# Tuning a nanobody against a Veillonella winged helix protein

The target was a winged helix DNA-binding protein from Veillonella: MEKSSLASILQRKKNKNLTLAHRQLWGMIDLVYKDFYDKESKIYDAGNVTREEFSIIKHVYKTRHVVNYTEIKALLNNKHLSHVGWVIKNLEKKGLVTTVKHWSDQRSRDVMLTKKGIRTYERISSTHKDY

The starting binder was this nanobody, numbered sequentially along its chain: QVQLVESGGGLVQAGGSLRLSCAASGFTFGDYAMAWYRQAPGKEREWVAAITFDGDFKKYADSVKGRFTISRDNAKNTVYLQMNSLKPEDTAVYYCYVRIAKDYWGQGTQVTVSA

The structures here were computed, not measured, so every effect on binding is a prediction.

## 1. D31→G + A33→P + F57→Y

In the binder's CDR1, D31 lay against the target's K115, making a backbone-to-backbone hydrogen bond, and A33 touched M112. In CDR2, F57 rested on the target's H65. The predicted effect was positive, and this mutant became the running best.

G31 kept the hydrogen bond, which needs no side chain. P33 added the target's T98 and Y57 added V66, although the binder's A35 and T52 lost contacts. Proline may have stiffened the loop, but the gain could not be assigned to any one substitution.

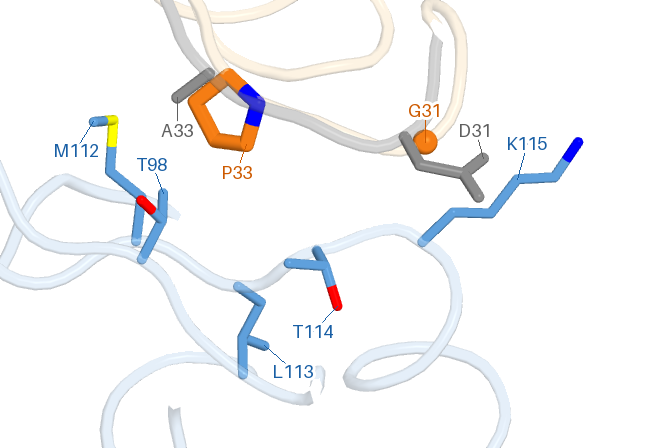
A33→P and D31→G near the target's T98, M112 and K115, with old side chains gray, new ones orange and target residues blue. Throughout, dashed lines are the polar contacts of just the one model drawn; the text goes by what most predictions agree on, which may be fewer bonds.

## 2. G31→N + F53→L + R99→I

G31 bonded to the target's K115, and CDR2's F53 covered T114, K115 and I118. CDR3's R99 formed a salt bridge with the target's E92 and hydrogen bonds to T98 and T99. The mutant was far inferior by the score, with no reliable bound structure. Isoleucine cannot replace arginine's charge, though the other substitutions may also have hurt.

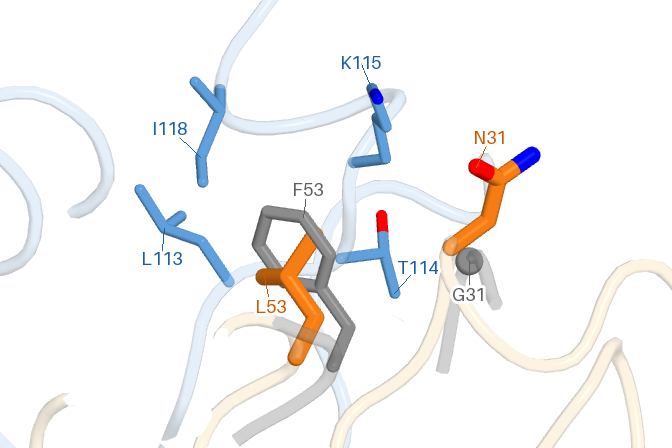
F53→L and G31→N beside the target's T114, K115 and I118.

## 3. A101→H

CDR3's A101 only grazed the target's E92. The modelled interaction was essentially unchanged, and the running best stayed. Histidine also just brushed E92, suggesting a peripheral position, while the binder's Y57 slipped off V66.

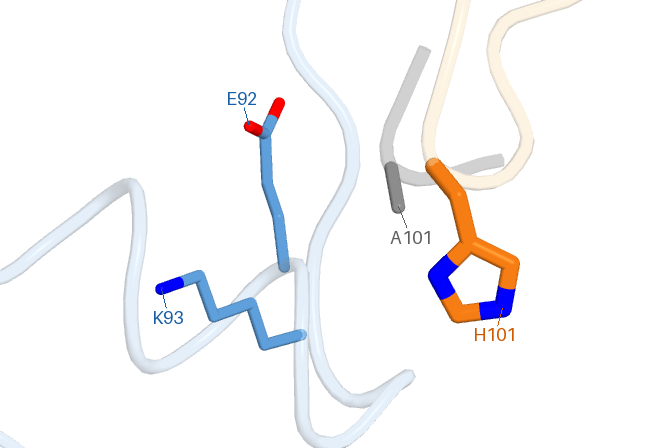
A101→H near the target's E92 and K93.

## 4. G31→K + Y97→Q + R99→S

Alongside the interface bonds of G31 and R99, CDR3's Y97 made marginal contact with the target's T99. The combination was predicted to diminish binding sharply and gave no dependable placement. Serine is too short and uncharged to mimic arginine, but that was only one possible cause.

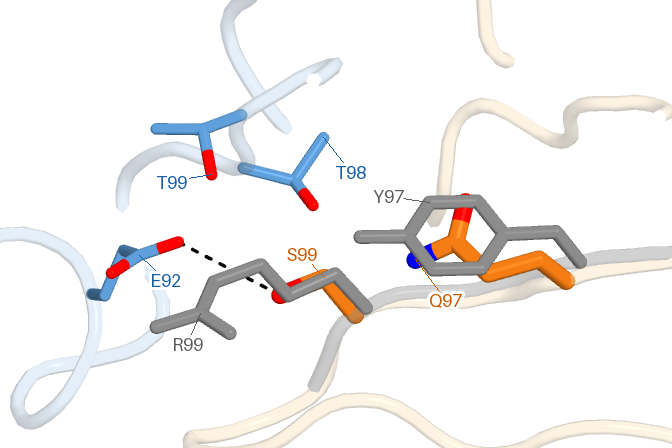
R99→S and Y97→Q by the target's E92, T98 and T99.

## 5. F53→Y

The binder's F53 sat on the target's T114, K115 and I118. The modelled interaction got stronger, making this the running best. Tyrosine retained K115 and I118, though not T114 in this model. Its hydroxyl might suit this partly polar surface, but no new contact explained the gain.

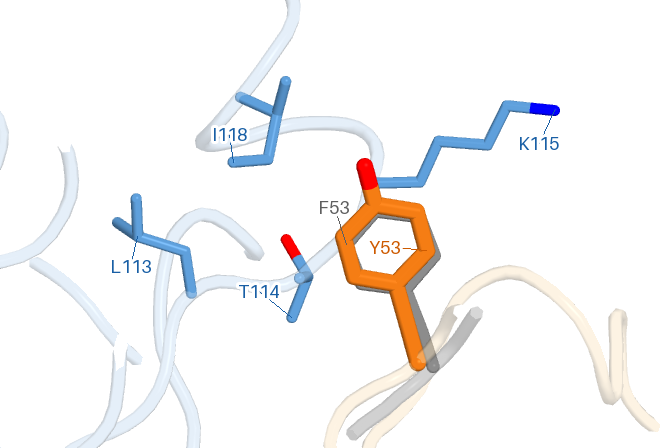
F53→Y against the target's T114, K115 and I118.

## 6. Y57→F

In the running best, Y57 leaned on the target's R64 and H65. Reverting it had a neutral predicted effect, so tyrosine stayed. F57 touched only H65, and the binder's W105 picked up the target's W103. The hydroxyl seemed dispensable.

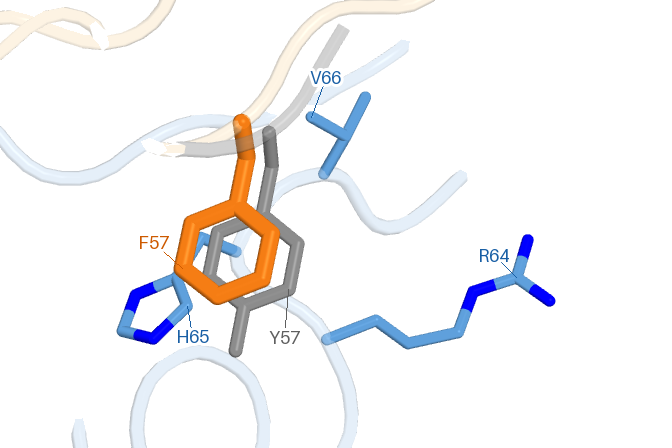
Y57→F next to the target's R64, H65 and V66.

## 7. A35→Y + Y53→W + R99→S

The binder's A35 met the target's V100, Y53 lay on K115 and I118, and R99 paired with E92. The predicted effect was strongly negative, and no convincing complex emerged. Added bulk, the missing charge or both could have been responsible.

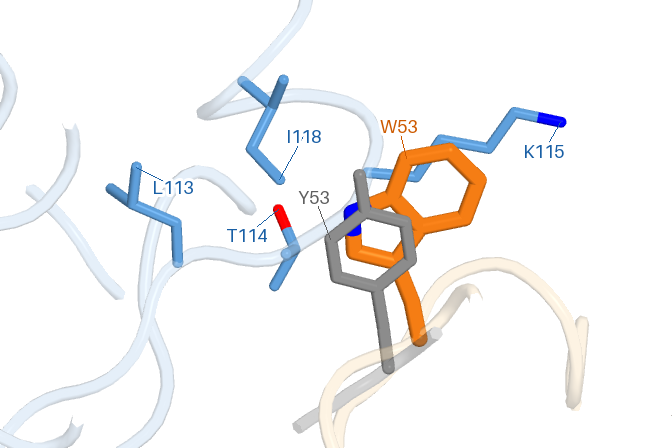
Y53→W beside the target's K115 and I118.

## 8. A35→L

A35, at the end of CDR1, placed its methyl against the target's V100. The modelled interaction got much weaker. Leucine still reached V100, but the framework's Y37 and W47 lost it, and W47 also left the target's H102. The larger side chain probably held its neighbors away from the target.

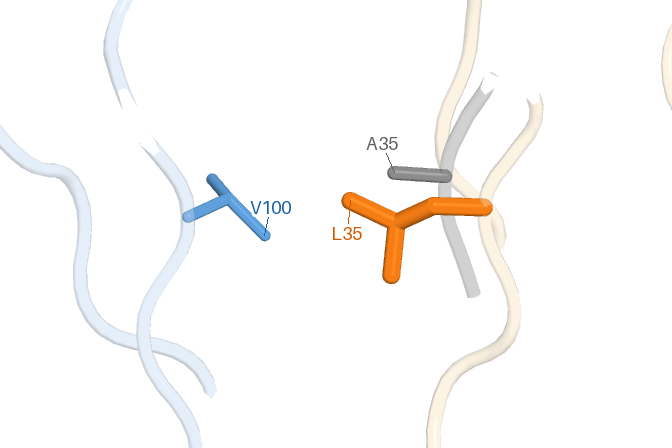
A35→L facing the target's V100.

## 9. Y57→P

Y57 lined the target loop carrying R64 and H65. Proline was predicted to diminish binding greatly, leaving the nanobody's position uncertain. Beyond removing the aromatic ring, it restricts the backbone and lacks an amide hydrogen, which may have distorted CDR2.

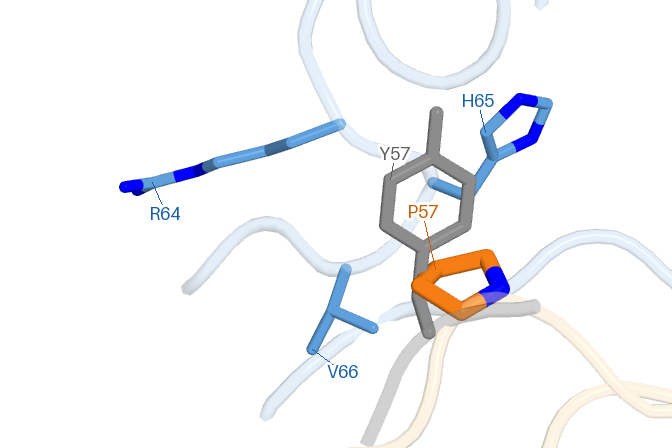
Y57→P near the target's R64, H65 and V66.

## 10. P33→R

The binder's P33 nestled against the target's T98, M112 and L113. This mutant was heavily inferior by the score and had no trustworthy binding arrangement. A largely nonpolar spot that accepted alanine and proline likely had little room for a long, charged side chain.

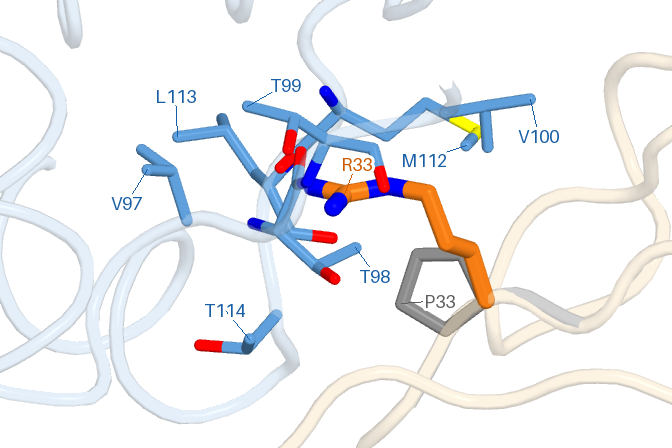
P33→R, overlaid on the earlier design's pose, near the target's T98, M112 and L113.

## 11. A35→Y

A35's contact with the target's V100 was probed again, now with an aromatic ring. The predicted effect was steeply negative. Y35 touched both V100 and M112, and the binder's T52 gained M112, so the extra contacts did not account for the result. Together with leucine, this suggested a tight size limit.

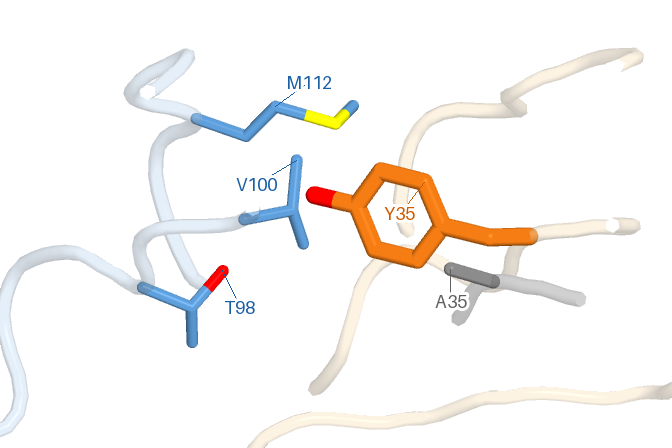
A35→Y among the target's T98, V100 and M112.

## 12. G31→K

G31 held the target's K115 through its backbone. Lysine alone made the modelled interaction far weaker, with no credible docking. Since aspartate and glycine had both fitted here, repulsion from K115 was a plausible reason. This substitution could by itself have accounted for mutant 4's decline.

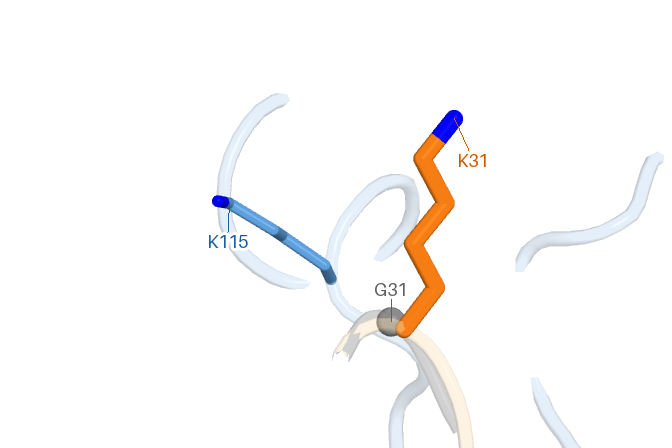
G31→K beside the target's K115.

## 13. A50→V + Y57→K + K59→R

In CDR2, A50 touched the target's M112, Y57 covered R64 and H65, and K59 contacted V66 while forming a salt bridge with D110. The mutant was about level by the score and was not kept.

V50 reached V100 as well as M112, but K57 and R59 made only glancing contacts. The salt bridge vanished, as did the contact between the binder's W47 and the target's H102. Valine's added packing may have offset these losses.

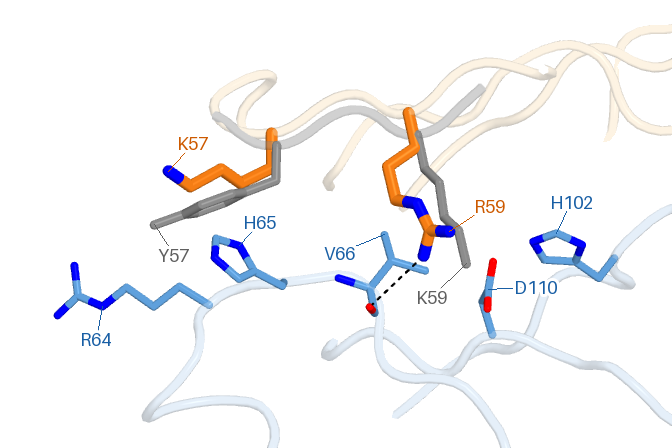
K59→R and Y57→K around the target's R64, H65, V66 and D110.

## 14. Y53→R

Y53 rested its ring on the target's K115 and I118. The predicted effect was severely negative, and the complex could not be modelled with confidence. Arginine would bring positive charge near K115 and probably cover I118 less well than phenylalanine or tyrosine.

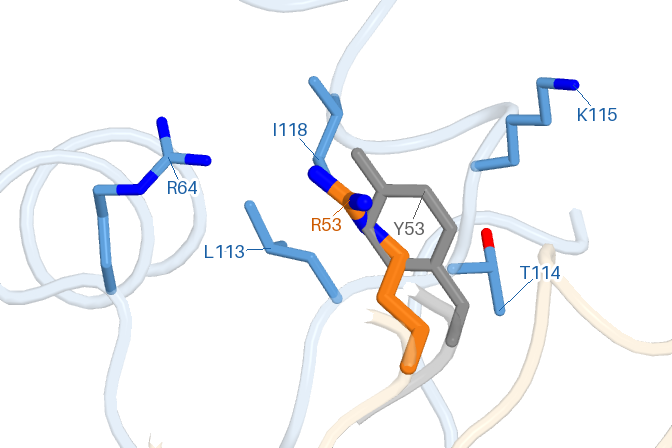
Y53→R by the target's K115 and I118.

## 15. Y32→W

CDR1's Y32 lay against the target's T114. Tryptophan was predicted to boost binding, and the mutant became the running best. W32 kept T114 and extended to T98, its broader ring apparently spanning the two threonines.

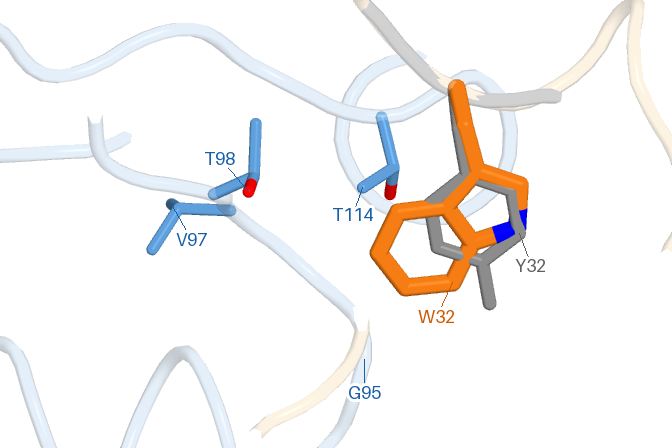
Y32→W alongside the target's T98 and T114.

## 16. G31→Y + Y53→W + Y57→E

G31 bonded to the target's K115, Y53 now touched T114, K115 and I118, and Y57 met R64 and H65. The mutant was markedly inferior by the score, without a reliable binding geometry. Glutamate might have complemented R64, but any such benefit was hidden. Crowding near K115 was one possible cause.

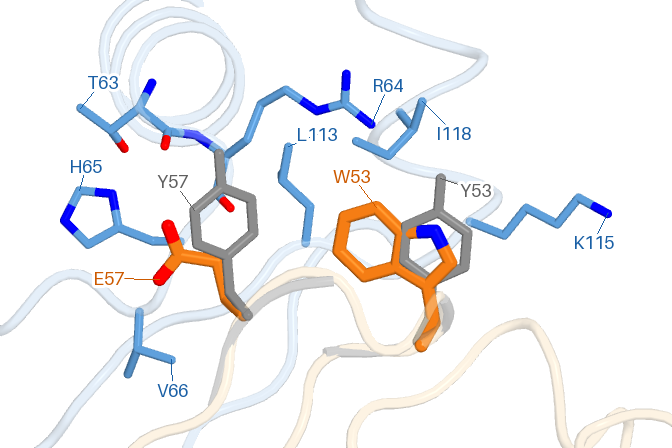
Y53→W and Y57→E, overlaid on the earlier design's pose, near the target's R64, H65, K115 and I118.

## 17. A35→L + D54→H + R99→N

A35 touched the target's V100, CDR2's D54 had no consistent partner, and R99 engaged E92, T98 and T99. The modelled interaction weakened drastically.

L35 met V100 and M112, H54 remained unengaged, and N99 had only a hydrogen bond to E92. Other contacts shifted: the binder's W32 traded T98 for G95, and its D103 gained a salt bridge to the target's K101. Leucine had already been damaging alone, so asparagine's share was unclear.

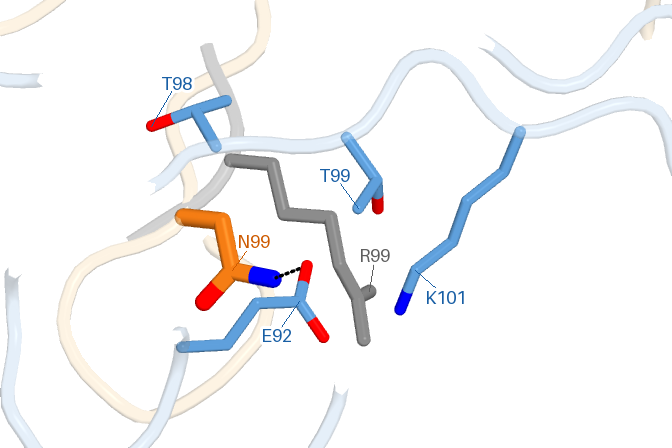
R99→N near the target's E92, T98 and T99.

## What this target wants

The best design overall was mutant 15, carrying D31→G + Y32→W + A33→P + F53→Y + F57→Y: QVQLVESGGGLVQAGGSLRLSCAASGFTFGGWPMAWYRQAPGKEREWVAAITYDGDYKKYADSVKGRFTISRDNAKNTVYLQMNSLKPEDTAVYYCYVRIAKDYWGQGTQVTVSA

It was far superior to the start by the score, with moderate confidence in its predicted interface.

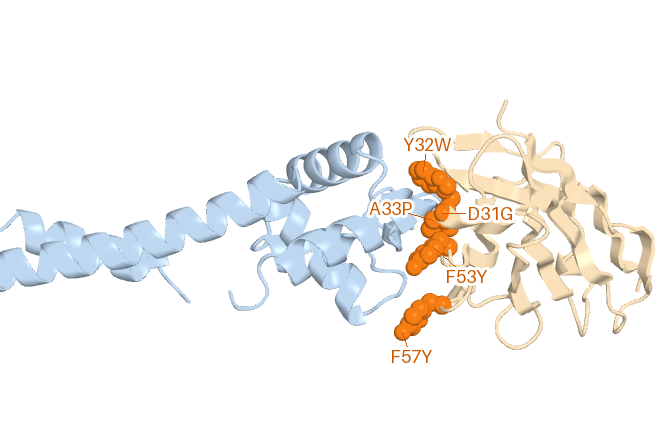
The final complex, with the target pale blue, the binder pale orange and the side chains changed from the start as orange spheres.

The predictions favor compact binder residues against the target's strands: proline at 33 over T98 and M112, and alanine at 35 over V100, where the framework's Y37 and W47 also pack. Around these they favor aromatics, with tryptophan at 32 across T98 and T114, tyrosine at 53 on K115 and I118, and either tyrosine or phenylalanine at 57 by H65. Glycine suffices for position 31's backbone bond to K115.

They also support keeping the binder's R99 opposite the target's E92. Every mutant lacking it fared badly, although it was never replaced alone. The salt bridge from the binder's K59 to the target's D110 appears more negotiable.

The substitutions the predictions most clearly disfavor are bulky residues at 35, proline at 57, and long, positively charged side chains at 31, 33 or 53.